User: The target is a molybdopterin cofactor biosynthesis C (MoaC) domain-containing protein from Thermoproteus.

Target sequence: MMVDISAKGDVARYAEASAEASVADPIGCAVAASLAAKQAYRYIPLLHPVPLSASAECGGGAVEARAWTVWRTGVEMDALFGALVGAIAAGAASIRRLRVDTKIKGVEYRLEEPRGSVKISRPDLGYVVKAYGYIHLTSTAPIKAGSVEKGDPICAARTVAPLNAKRLCELLPVDCVKLEYANSKVEVGDDTVAVEVVLKGRDASPSLEALFAAGSALLTIWDMLKKYEKDENGQYPDTYVELGL

Starting nanobody: DVQLVESGGGLVQAGGSLRLSCAASGFTVGNSVMYWGRQAPGKGREWVSGINPKNGHTAYASSVKGRFTISRDNAKNTLYLQMNNLKPEDTALYYCAKQVSDDDDDDSDKPVNYWGQGTQVTVSS

Where does the nanobody sit?

Advisor: It is modelled against the target's strands and loops, chiefly R99 to Y109 and K230 to Q235. Binder W47 rests on target Y14, I104, V107 and Y109, while aspartates in CDR3 pair with target R13, K103, K105 and K230. Numbering is sequential along each chain, with no antibody scheme. All structures and outcomes here are computed predictions, untested by experiment.

User: Is the P53I mutant affinity-enhancing, affinity-reducing or neutral?

Advisor: Affinity-reducing, by prediction, so the starting nanobody remains the working design. Binder P53, in CDR2, lies against target N233. The mutant has no reliably modelled pose, so contacts cannot explain the loss, though proline's rigid ring may help shape the loop.

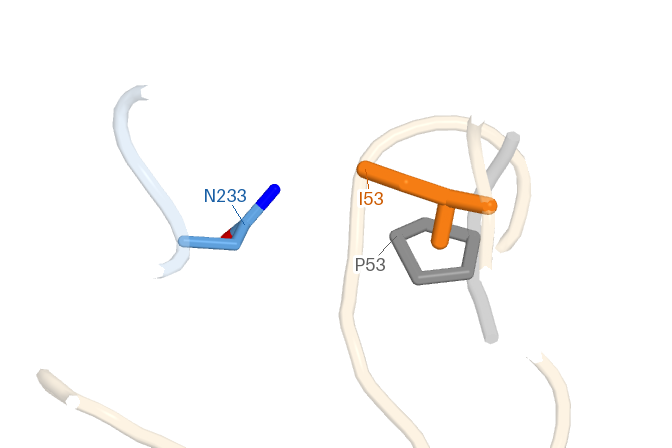
P53I near target N233, with the old side chain gray, the new one orange and target residues blue. Here and below, any dashes link polar atoms that lie close in one sampled model; the description keeps to bonds found in a majority of the models.

User: Quick check on S32E: gain, loss or wash?

Advisor: A predicted loss, so serine stays. Binder S32, in CDR1, only grazes target N233. A longer, charged side chain may fit poorly there, but this mutant also cannot be placed with confidence, leaving the cause uncertain.

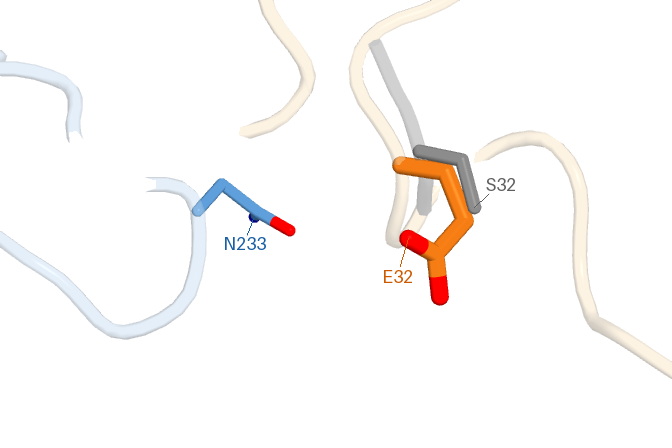
S32E near target N233.

User: Claim: D102E binds better than the working design. Agree or disagree?

Advisor: Disagree; it is predicted to be about equal and is not kept. Binder D102, in CDR3, hydrogen-bonds through its backbone to target K105, whereas glutamate lies against that lysine and forms a salt bridge. Binder D104 also gains a bridge to target K103. However, binder D103 lets go of target R13, and binder R45 loses its backbone bond to target E108, so the changes may cancel.

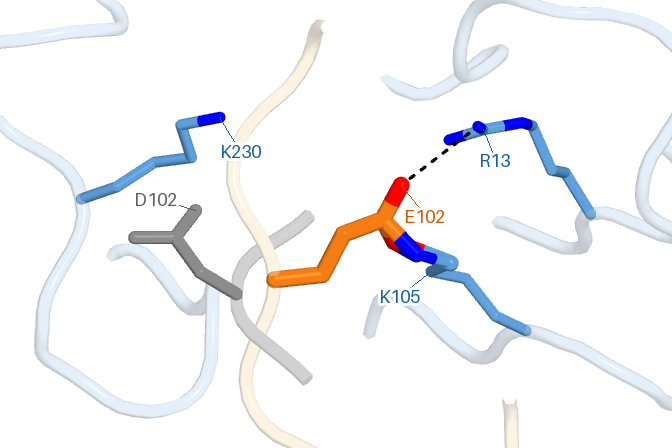
D102E with target R13, K105 and K230.

User: How would you classify N55D?

Advisor: Strongly affinity-enhancing in the prediction, and it becomes the working design. Binder N55, in CDR2, has no stable partner, but aspartate forms a salt bridge with target R99. Adding a complementary charge with almost no change in size probably explains the gain, which comes even though binder R45 and D103 lose their links to target E108 and R13, respectively.

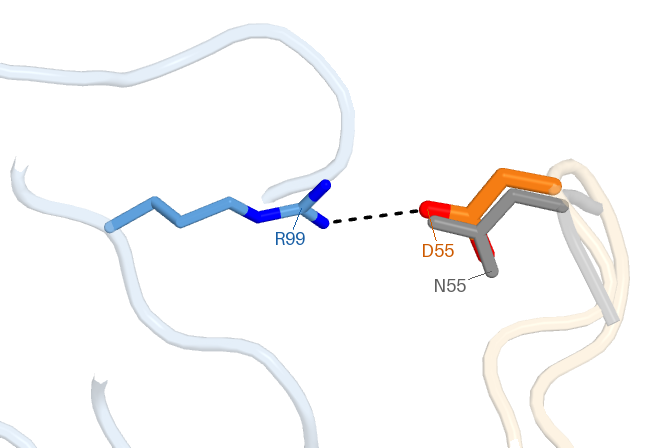
N55D with target R99.

User: Is V33T a gain, a loss or a wash?

Advisor: A computed wash, so valine stays. Binder V33, in CDR1, nestles against target Q235, and the similarly shaped threonine hydrogen-bonds to it instead. The new bond may only repay the cost of taking a hydroxyl out of water.

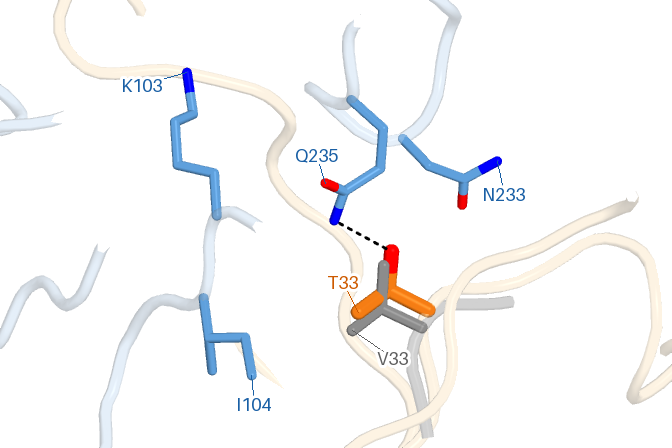
V33T with target K103, I104, N233 and Q235.

User: Suppose I say D105S improves on the working design. Do you agree?

Advisor: No, predicted binding is about the same, and the mutation is dropped. Binder D105, in CDR3, merely brushes target K8, and serine makes no lasting contact, so little seems to be at stake.

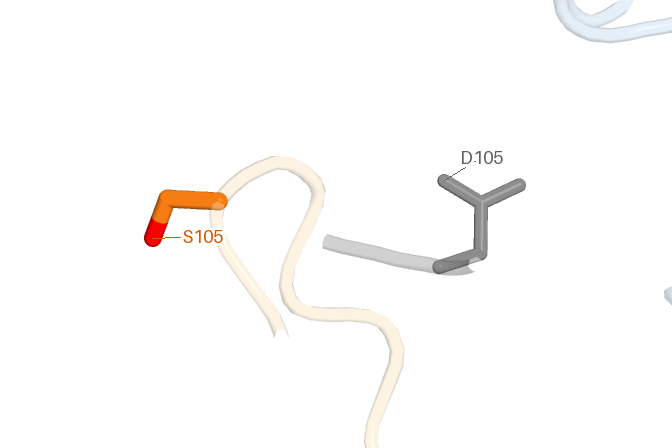
D105S, with the old binder overlaid on the new pose.

User: Classify H57L together with D105E: enhancing, reducing or neutral?

Advisor: Sharply reducing for predicted affinity, so neither is kept. In CDR2, leucine rests on target D101 just as binder H57 does. Binder E105 skims target K8, K150 and K226, and binder Q99 gains a hydrogen bond to the backbone of target K103. These contacts do not explain the drop. Leucine may be a poor neighbour for an aspartate, but the two mutations' effects cannot be separated.

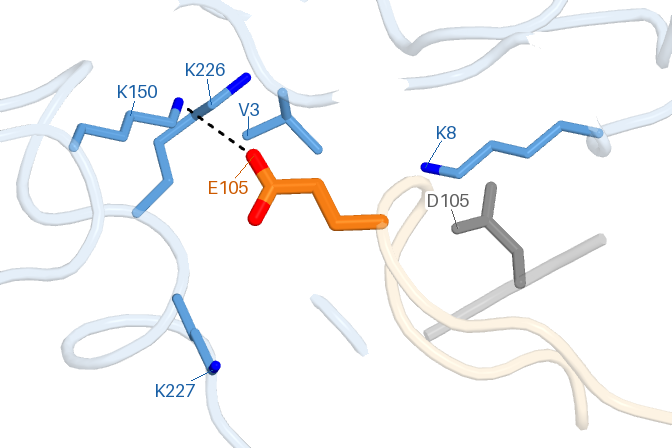
D105E with target K8, K150 and K226, the old binder overlaid on the new pose.

User: D105N plus D106N: gain, loss or wash?

Advisor: A predicted gain, and both join N55D in the working design. In CDR3, binder N105 has no regular partner, while position 106 trades a salt bridge with target R13 for a glancing contact with target K8. Binder D103 leaves target K230, and binder D102 settles against target N233 and G234. Removing charge from this very acidic loop may let it sit better, though neither mutation can be credited alone.

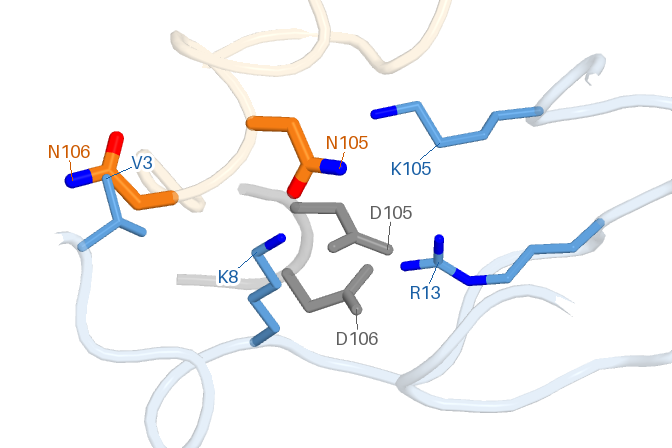
D105N and D106N with target K8, R13 and K105, the old binder overlaid on the new pose.

User: Claim: D102H makes a better binder. Agree or disagree?

Advisor: Disagree; it is predicted to bind worse, so aspartate stays. In the working design, binder D102 now forms salt bridges with target K105 and K230 and touches target N233 and G234. Histidine offers only a backbone hydrogen bond to target K105, and binder Y35 loses its bond to the backbone of target G106. Since glutamate is tolerated in the starting design, negative charge is probably what counts here.

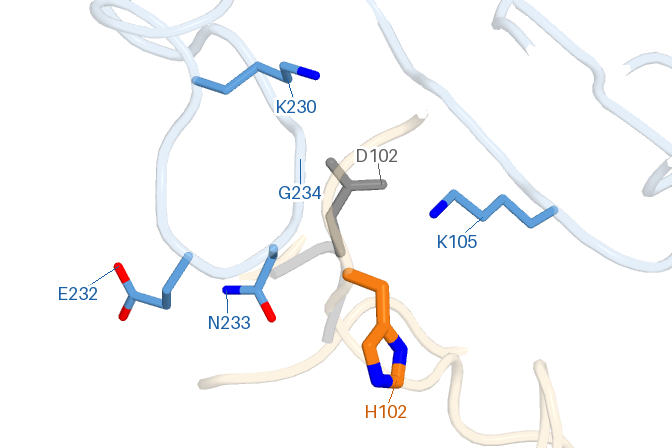
D102H with target K105, K230, N233 and G234.

User: Which class does N52Q with N105W fall into?

Advisor: Affinity-reducing, by a large predicted margin, and both are discarded. Binder N52, in CDR2, hydrogen-bonds to target T102 and the backbone of target D101. The longer glutamine keeps the backbone bond but exchanges T102 for target Q235. Binder W105 reaches target H48, where asparagine has no partner.

Elsewhere, binder R45 and Q99 gain contacts, while binder Y35, Y60 and D102 lose their links to target G106, R66 and N233, respectively. The added bulk may shift the interface, but either mutation could be responsible.

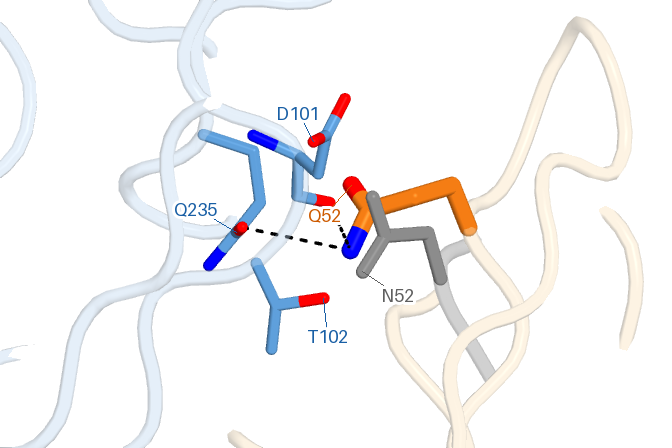
N52Q with target D101, T102 and Q235.

User: Quick check on S101R with D103Y: gain, loss or wash?

Advisor: A large predicted loss, leaving the working design unchanged. Neither binder S101 nor D103, both in CDR3, has a persistent target contact at this stage. Arginine only skirts target E232 and N233, and tyrosine bonds to target K230 through its own backbone. The contacts give no clear cause, although extra bulk and a less negative loop near the target's lysines might both hurt.

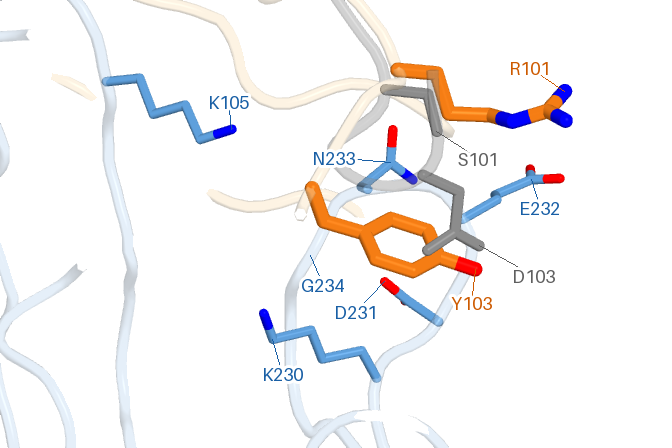
S101R and D103Y with target K105, K230, E232 and N233, the old binder overlaid on the new pose.

User: Would you agree that Y35L beats the working design?

Advisor: Yes, it is predicted to bind better and is carried forward. Binder Y35, in CDR1, contacts target I104 and V107 and hydrogen-bonds to the backbone of target G106. Leucine keeps only the I104 contact, but binder Q99 now also meets target I104, and binder framework residue W115 meets target V107. The smaller hydrophobic side chain may let its neighbours close around this nonpolar patch.

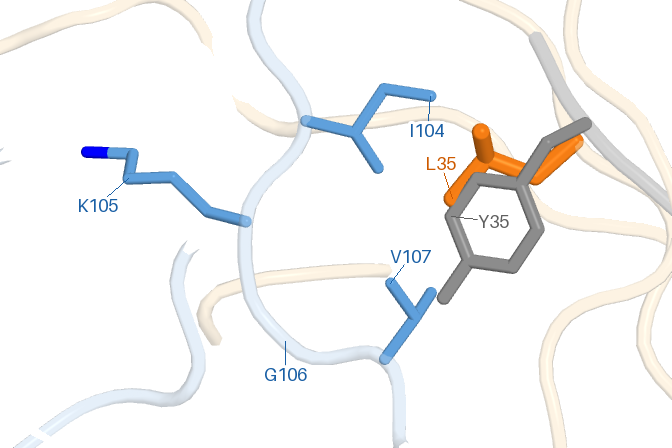
Y35L with target I104, K105, G106 and V107.

User: Is H57N enhancing, reducing or neutral?

Advisor: Neutral in the model, so histidine stays. Binder H57 leans on target D101, whereas asparagine hydrogen-bonds to that residue's backbone, and binder N52 gains a bond to target Q235. Either polar side chain seems acceptable, and the added bonds bring no clear advantage.

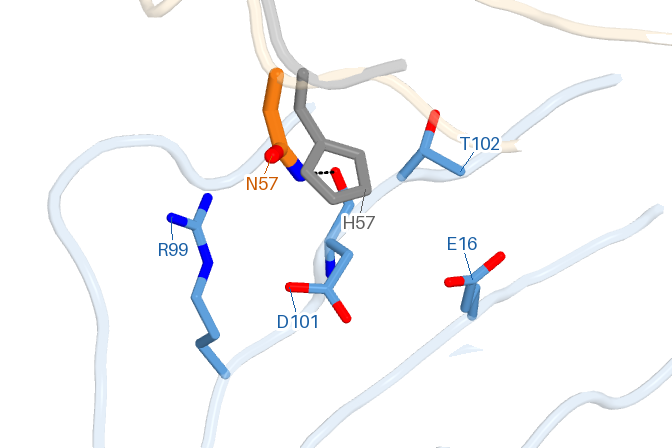
H57N with target E16, R99, D101 and T102.

User: And V112A: gain, loss or wash?

Advisor: A predicted wash, and valine is retained. Binder V112, in CDR3, touches target V11 and K105, while alanine reaches only K105. That suggests the V11 contact contributes little.

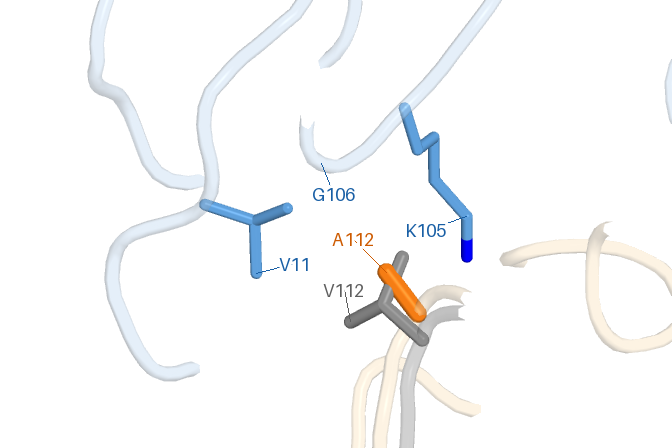
V112A with target V11, K105 and G106.

User: Which design is best overall?

Advisor: The one carrying Y35L, N55D, D105N and D106N. It is predicted to bind far better than the starting nanobody, and its interface is modelled with confidence.

Final sequence: DVQLVESGGGLVQAGGSLRLSCAASGFTVGNSVMLWGRQAPGKGREWVSGINPKDGHTAYASSVKGRFTISRDNAKNTLYLQMNNLKPEDTALYYCAKQVSDDDNNDSDKPVNYWGQGTQVTVSS

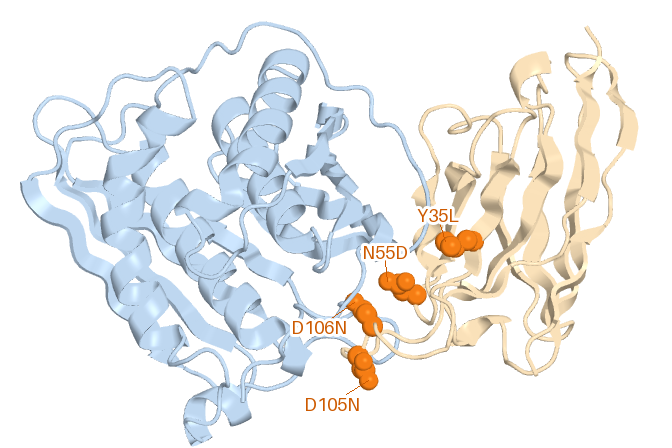
The final complex, with the target pale blue, the binder pale orange and side chains that differ from the start as orange spheres.

User: What does this target want from a binder?

Advisor: The predictions favor well-placed acids: binder D55 against target R99, D102 among target K103, K105 and K230, and binder D104 also beside K230. Acidity does not help everywhere, since the binder does better with neutral asparagines at 105 and 106 together.

They also favor hydrophobic cover for target I104 and V107, supplied by binder L35, W47 and W115. Binder Q99 and N113 hydrogen-bond to the backbone of target K105, and binder K65 pairs with target E57 and E64, though of these binder positions only 35 is probed by mutation. Keep binder S32 and P53 near target N233, and probably the short amide of binder N52 at target T102. The binder tolerates threonine at 33, asparagine at 57 and alanine at 112 without benefit.

The predictions argue against giving up the acid at binder 102, and against the pairs H57L with D105E, N52Q with N105W, and S101R with D103Y. An extra hydrogen bond alone is no reason to expect tighter binding.